Residue replacements in a minibinder against a Bacillales disulfide bond formation protein

The target is a disulfide bond formation protein from Bacillales.

Target sequence: MRAKWLWMTAVGSLLITVLTAWGWAAASSQDSKIVYVFSDSCGYCQTFRPTLETVLQEYPQTSVERLDIREERDLKEALRLGAEATPTIFVVRDGTVMDKLEGDVAEAVLRSFFQKKS

Starting binder sequence: GAVEDFLRRFRRRRGGRPPLSEETLRDYRRIARLFLDAAERDARAALETLEEYAKLFARSNSSPDFQEFIVLLYLDVRAAVLQ

This is the structural model for those sequences.
Amino acid sequence: MRAKWLWMTAVGSLLITVLTAWGWAAASSQDSKIVYVFSDSCGYCQTFRPTLETVLQEYPQTSVERLDIREERDLKEALRLGAEATPTIFVVRDGTVMDKLEGDVAEAVLRSFFQKKS
Amino acid sequence: GAVEDFLRRFRRRRGGRPPLSEETLRDYRRIARLFLDAAERDARAALETLEEYAKLFARSNSSPDFQEFIVLLYLDVRAAVLQ
């Protein structure tokens, strides 16, 4: 491999990587949201609330949609997303569920989930 | 109507147990209205939705009163389907 051909390939790859990463990150942050499925009739949801609020303070730019399944519209949306328990947290991008976390999980588990979302 | 008749039967089954709080009764009334109104429009669809709704509480640590409420509501909506 000639040195100038290697340099041109390396520079081209760096530019493509940077542009792809920048475009991907911008699109992801633009369209990603958290969907929180809950009910006040759910004991674990009541216990989970302070855990969720603590972690959300660490992610102030995160868009959070709250679905109270006592409301018909919210219940239908939760079921459409595939909720099978309460509490449940979805990561949704462009209307598609990317990840799901079920239950009254510990703060560290929830924090790890939010870190993977990014 | 149908919602108040259902709630009256539910409260009667409690017998001498302490009365539910007004907040809890308001919550249960909202839920009963949701499914009984849906059953008037399409009983089979309402039953399917109620079954999925009940699954959401299977591991939710819901109160015994709420569990009994859901069972009684399920039976009413199921009865509407079977007619």

All structures and effects on binding described here are computed predictions, not laboratory measurements.

(1) Applied to the starting binder, E52A is predicted to be highly beneficial for binding. Position 52, in binder helix 3, rests against target L79 both before and after the replacement, and binder R30 gains packing with target E71. A small nonpolar side chain probably suits the neighboring leucine better than a carboxylate, which is costly to shield from water. This candidate becomes the template, the best design so far and the basis for further replacements.

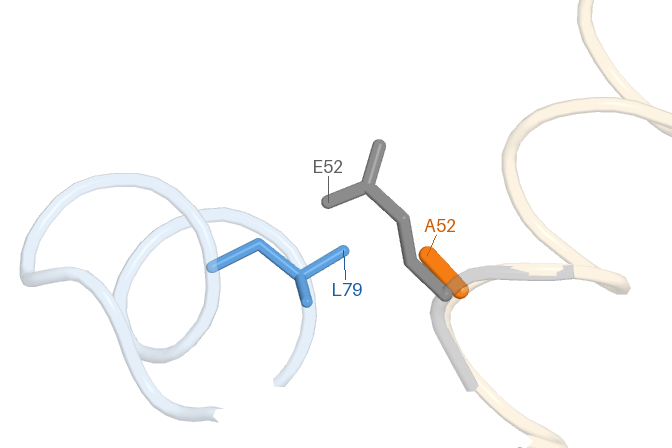
E52A beside target L79, with the old side chain in gray, the new one in orange and the target in blue. Throughout, dashed lines are the polar contacts of just the one model drawn; the description keeps to bonds found in a majority of the models.

(2) Versus the template, the candidate with Y53I and S60T is predicted to bind far worse. In helix 3, Y53 lies against target I69 and L75, whereas I53 meets L79 instead. T60 still touches target C42, but exchanges the backbone hydrogen bonds to target G43 and Y44 for a hydrogen bond to T86. Binder L56 also loses its hydrogen bonds to T86, and A52 leaves L79. Either replacement could drive this rearrangement, and neither is kept.

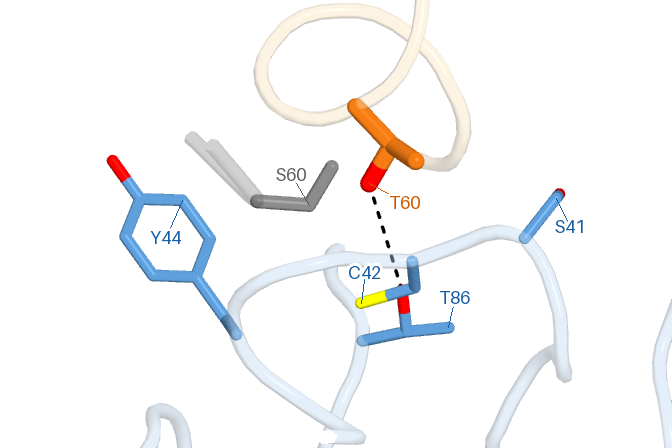
S60T with target S41, C42, Y44 and T86.

(3) The modelled complex bearing R30Q is likely about as tight as the template's. R30, in helix 2, forms a salt bridge with target E71 but also sits near the positive charge of target R70. Glutamine hydrogen-bonds to E71 and to the R70 backbone, so the lost attraction may be offset by new polar contacts and less repulsion. The template retains R30.

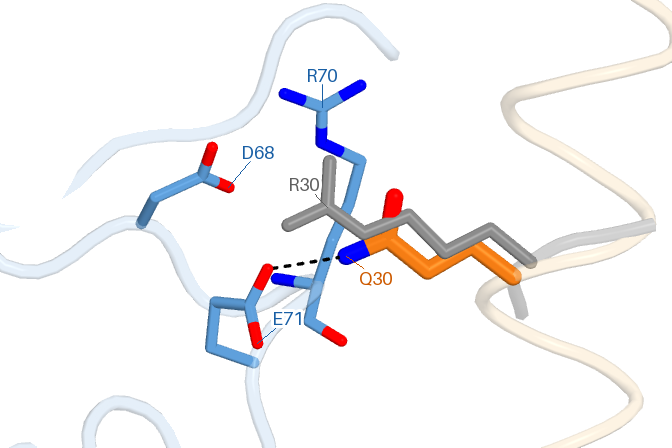
R30Q with target D68, R70 and E71.

(4) F66H seems not to matter for predicted binding. Phenylalanine and histidine at this helix 4 position both lean on target S41, suggesting that the contact accepts a nonpolar or a polar ring. The template is unchanged.

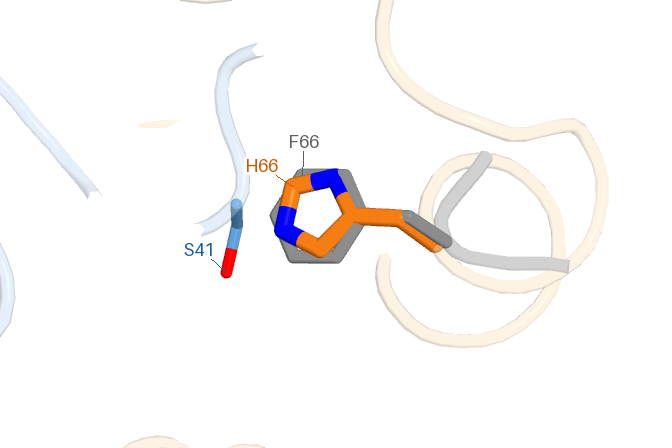
F66H beside target S41.

(5) For R30Q with R59W, the prediction is a large setback. Q30 again hydrogen-bonds to target E71. In helix 3, R59 forms a salt bridge with target E102, while tryptophan finds no lasting contact, and neighboring S60 loses its backbone hydrogen bonds to target G43 and Y44. Since R30Q alone is about neutral, R59W is the likely cause, plausibly through the missing charge pair and a disturbed helix end. Both replacements are dropped.

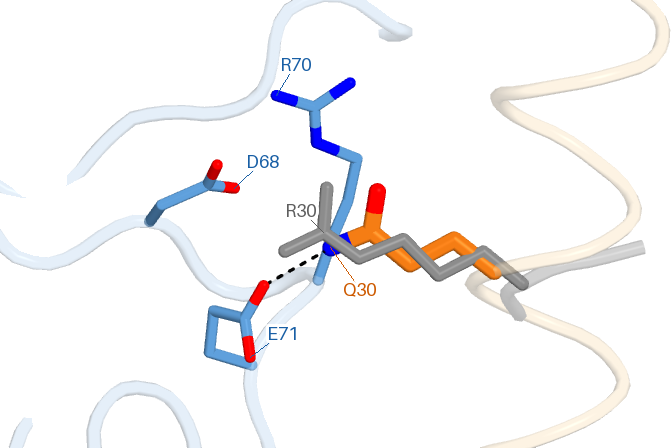
R30Q, as modelled in this candidate, with target D68, R70 and E71.

(6) Applied together, Y53L and K55T are predicted to be strongly detrimental to binding. In the template's helix 3, Y53 covers target I69 and L75, and K55 only grazes target E84. The candidate cannot be placed reliably on the target, so its contacts are unknown. Loss of the tyrosine ring is a plausible cause, shared with candidate 2, but its effect cannot be separated from that of K55T.

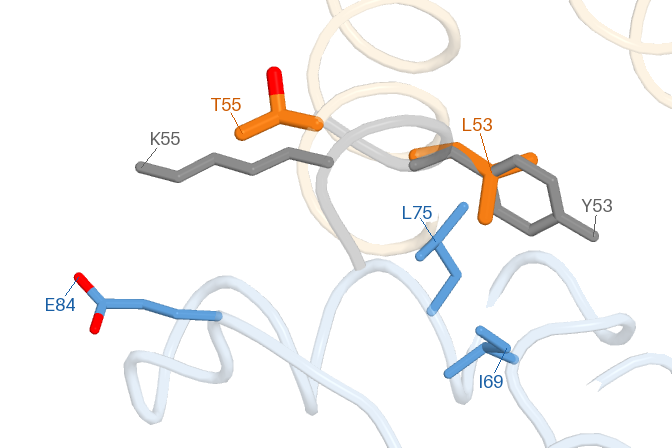
Y53L and K55T with target I69, L75 and E84.

(7) Relative to the template, F57Y is expected to bind much worse. F57, in helix 3, sits among target S39, S41, C42 and I69. Tyrosine keeps these neighbors and adds a hydrogen bond to S39, while binder L56 reaches target L79 and binder R30 loses its packing with E71. These contacts do not explain so large a loss, although the hydroxyl may cost more to bury than its hydrogen bond returns. F57 stays.

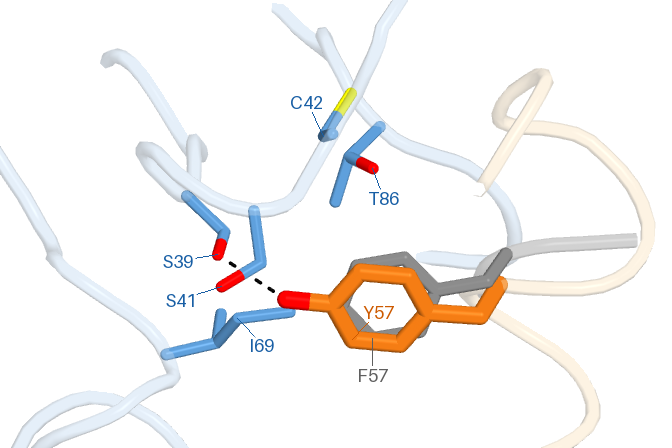
F57Y with target S39, S41, C42, I69 and T86.

(8) With D27E and F57V, the computed complex is likely far looser than the template's. In helix 2, E27 preserves the salt bridge that D27 makes with target R70. V57, however, holds none of the phenylalanine's contacts, and binder L56 loses its hydrogen bonds to target T86. New contacts from binder R59 to target E84 and A85 evidently do not compensate. The space left by the ring is the more likely problem, though neither replacement is tested alone.

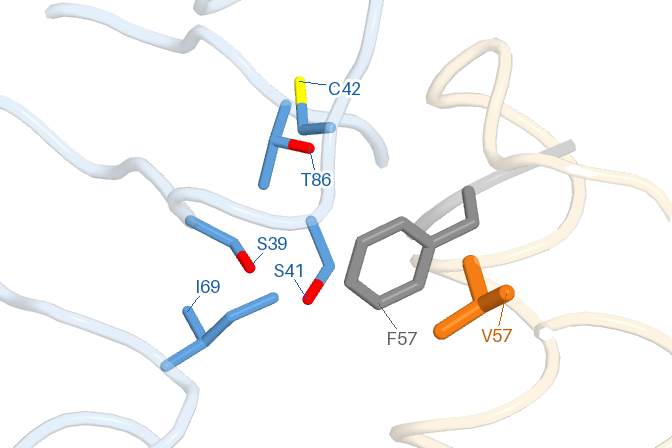
F57V with target S39, S41, C42, I69 and T86.

(9) The pairing of L36F and L56F seems to hurt predicted binding severely. L36, in helix 2, has no persistent contact with the target. L56, in helix 3, nestles against target I69, A83, E84 and A85, and its backbone hydrogen-bonds to T86. No dependable binding arrangement emerges for the candidate. Crowding at position 56 is a reasonable suspicion, but this pair alone cannot rule out an effect of F36 on the binder's fold.

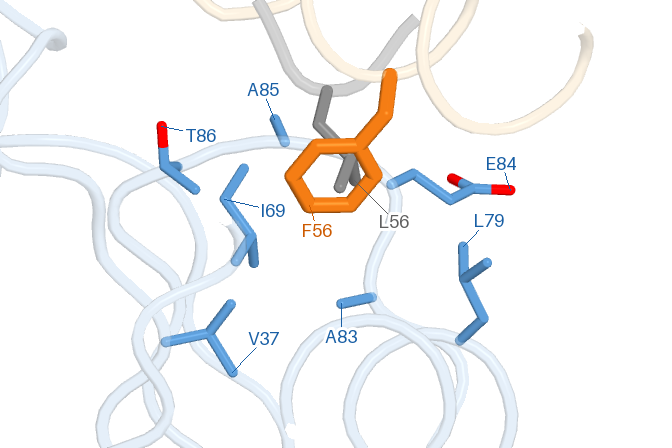
L56F with target V37, I69, L79, A83, E84, A85 and T86.

(10) For L34I, the computed result is an improvement. Both isomers lie against target E72 from helix 2. With isoleucine, binder loop residue N61 gains a backbone hydrogen bond to target G43, but binder R41 loses its salt bridge to E72, R30 loses packing with target R70, and binder E23 approaches the like charge of target D40. This mixed exchange gives no clear reason for the gain, though the different branching may adjust how the helix sits. The template now carries L34I and E52A.

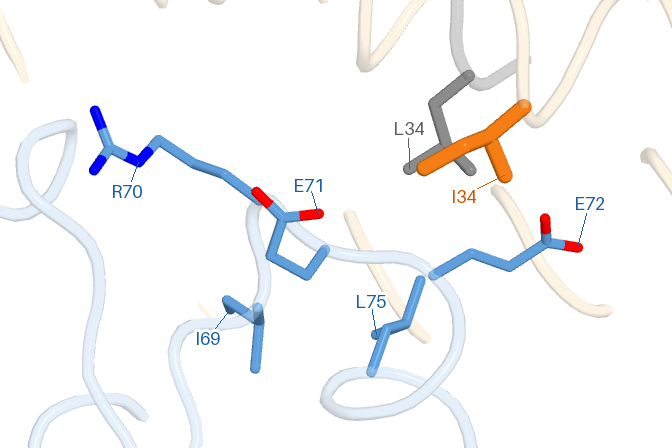
L34I with target I69, R70, E71, E72 and L75.

(11) Applied to this template, A52P is predicted to be very detrimental to binding. A52 touches target L79, whereas the proline candidate has no trustworthy placement. Proline lacks a backbone amide hydrogen and restricts backbone geometry, so in this sequence it may strain helix 3, which also presents Y53, L56 and F57. The template keeps alanine.

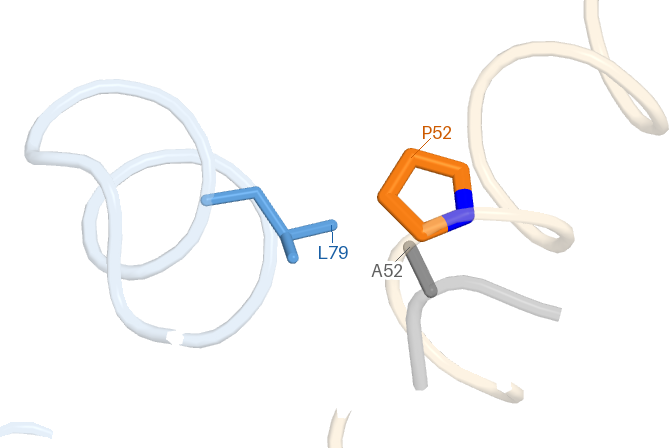
A52P beside target L79.

(12) Compared with the template, F35L is modelled as binding far worse. F35, in helix 2, makes only glancing contact with target L75, yet the leucine candidate cannot be positioned with confidence. So marginal a contact hardly explains the result. The ring may instead support the packing of the binder's own helices, and it is retained.

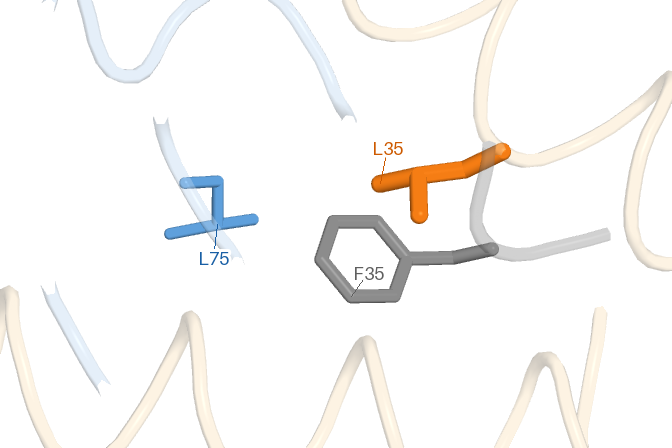
F35L beside target L75.

(13) The complex bearing L36F and A52P is predicted to be much looser than the template's. Of the original residues, only A52 steadily touches the target, at L79, and the candidate's placement is too uncertain to assign new contacts. A52P alone already produces a large loss, so the result shows that L36F does not rescue it and says little about L36F itself.

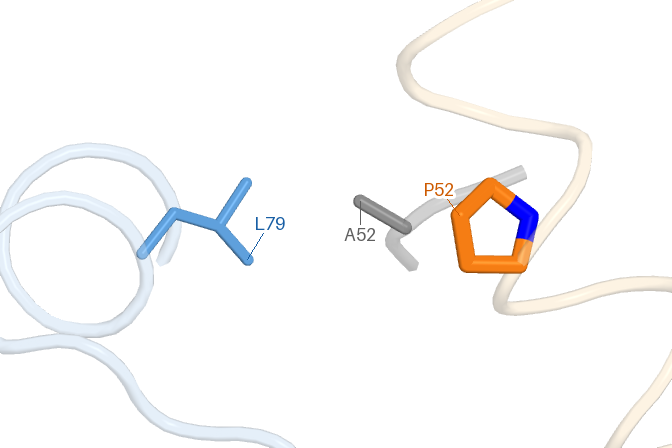
A52P beside target L79, with the candidate laid onto the template's pose.

(14) Y53N appears to hurt modelled binding greatly. The tyrosine spans the nonpolar side chains of target I69 and L75, and no reliable complex is obtained with asparagine. A short polar side chain presumably cannot cover this patch. This single replacement shows the importance of position 53 and, with candidates 2 and 6, suggests a preference for a large aromatic ring.

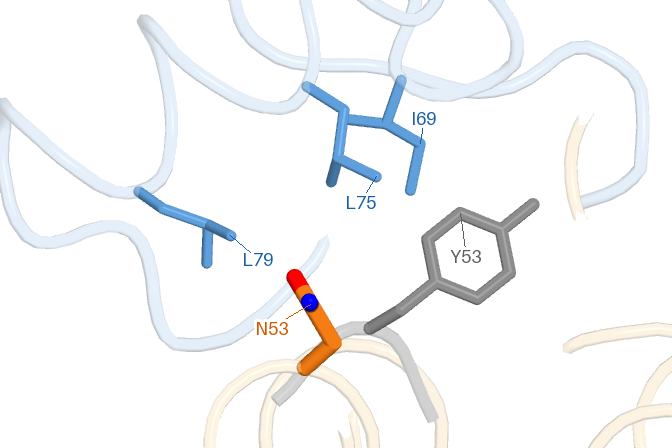
Y53N with target I69, L75 and L79.

(15) For L56F alone, the prediction is a major setback. Leucine fits between target I69 and the loop from A83 to T86, whereas the phenylalanine candidate has no well-defined position on the target. The rigid, larger ring is probably too bulky for the site. L56F could therefore account for the loss in candidate 9 without any contribution from L36F.

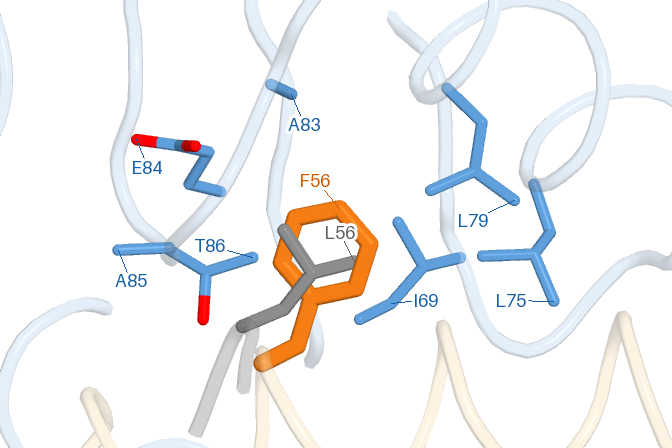
L56F with target I69, L75, L79, A83, E84, A85 and T86.

(16) Introduced into the template, L56M is predicted to be highly detrimental to binding. Methionine keeps the contacts with target A83, E84 and A85 and the backbone hydrogen bonds to T86. It adds packing with target L79 and T86 but leaves I69, and binder A52 loses its contact with L79. Together with L56F, this suggests that nonpolar character is not enough and that the site favors leucine's compact, branched shape.

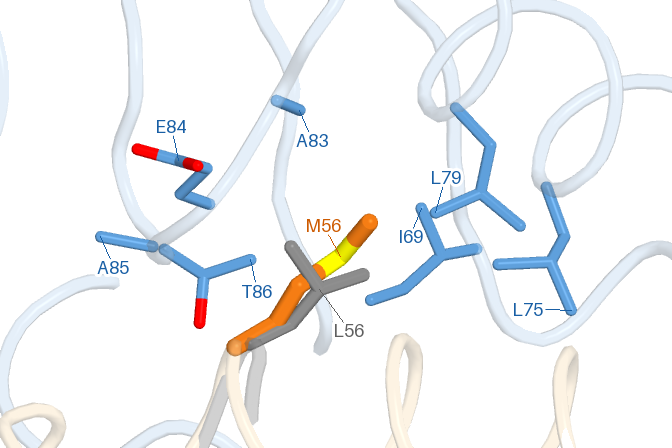
L56M with target I69, L75, L79, A83, E84, A85 and T86.

(17) Versus the template, the candidate with A43G and A52P is predicted to bind better. Position 43, in the loop before helix 3, has no stable target contact as either residue, and P52 touches target L79 as alanine does. The binder shifts on the target: D27 gains a hydrogen bond to target S41, and R30 gains a salt bridge to target D68 and packing with R70. Binder E23 is no longer near the like charge of target D40, while the salt bridge from K55 to target E84 and the backbone-to-backbone bond from L56 to target T86 are lost. Because A52P alone is strongly unfavorable on the same template, A43G makes the difference, perhaps by giving the loop enough freedom to accommodate the proline-bearing helix. A43G is not tested alone, so any benefit from proline itself is unknown. Both replacements enter the template.

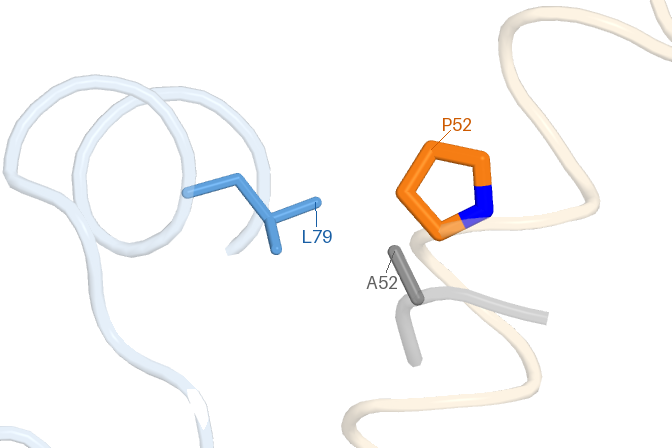
A52P, as modelled in this candidate, beside target L79.

(18) With R41L, the modelled complex is likely far looser than the new template's. R41, in helix 2, forms a salt bridge with target E72, despite lying near the positive charge of target K76. Leucine cannot pair with the glutamate, and the candidate yields no credible bound arrangement. The lost charge pair may contribute, but candidate 10 improves while losing that bridge, so arginine may also matter to the binder's own structure. R41 is retained.

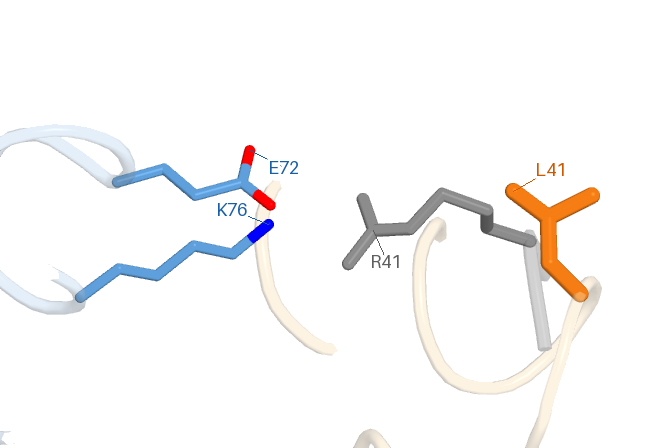
R41L with target E72 and K76.

The best design overall is candidate 17, which differs from the start by L34I, A43G and E52P. Its interface is modelled with confidence, and it is predicted to bind far better than the starting binder.

Final binder sequence: GAVEDFLRRFRRRRGGRPPLSEETLRDYRRIARIFLDAAERDGRAALETLEPYAKLFARSNSSPDFQEFIVLLYLDVRAAVLQ

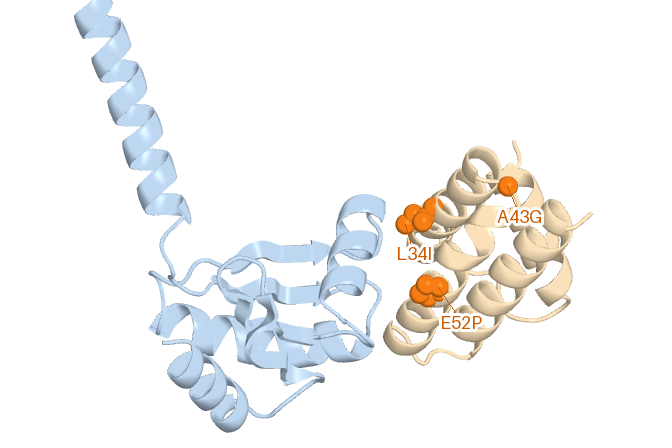
The whole final complex, with the target in pale blue, the binder in pale orange and the side chains that differ from the start as orange spheres.

The predictions favor a binder whose helix 3 presents closely fitted, largely nonpolar side chains to target I69, L75, L79 and the loop from A83 to T86. The preferred residues are tyrosine at 53, leucine at 56 and phenylalanine at 57. In the final complex, Y53 lies across target E72, L75, K76 and L79 and hydrogen-bonds to E72, L56 sits among I69, L79 and the loop, and F57 meets target I69, R70 and L75. Smaller residues at 53 or 57 are disfavored, as are the seemingly conservative F57Y, L56M and L56F. Beside target L79, position 52 does better with a small nonpolar residue than with glutamate, but proline is favored only in the company of G43.

Around this center, the predictions favor complementary charges: binder D27 with target R70, R41 with target E72, and R59 with target E102. Hydrophobic replacements of those arginines are best avoided. Helix 2 also does better with isoleucine than leucine at 34, and with phenylalanine than leucine at 35. There is more latitude at position 30, where glutamine can stand in for arginine, and at 66, where histidine can stand in for phenylalanine, with little change in predicted binding.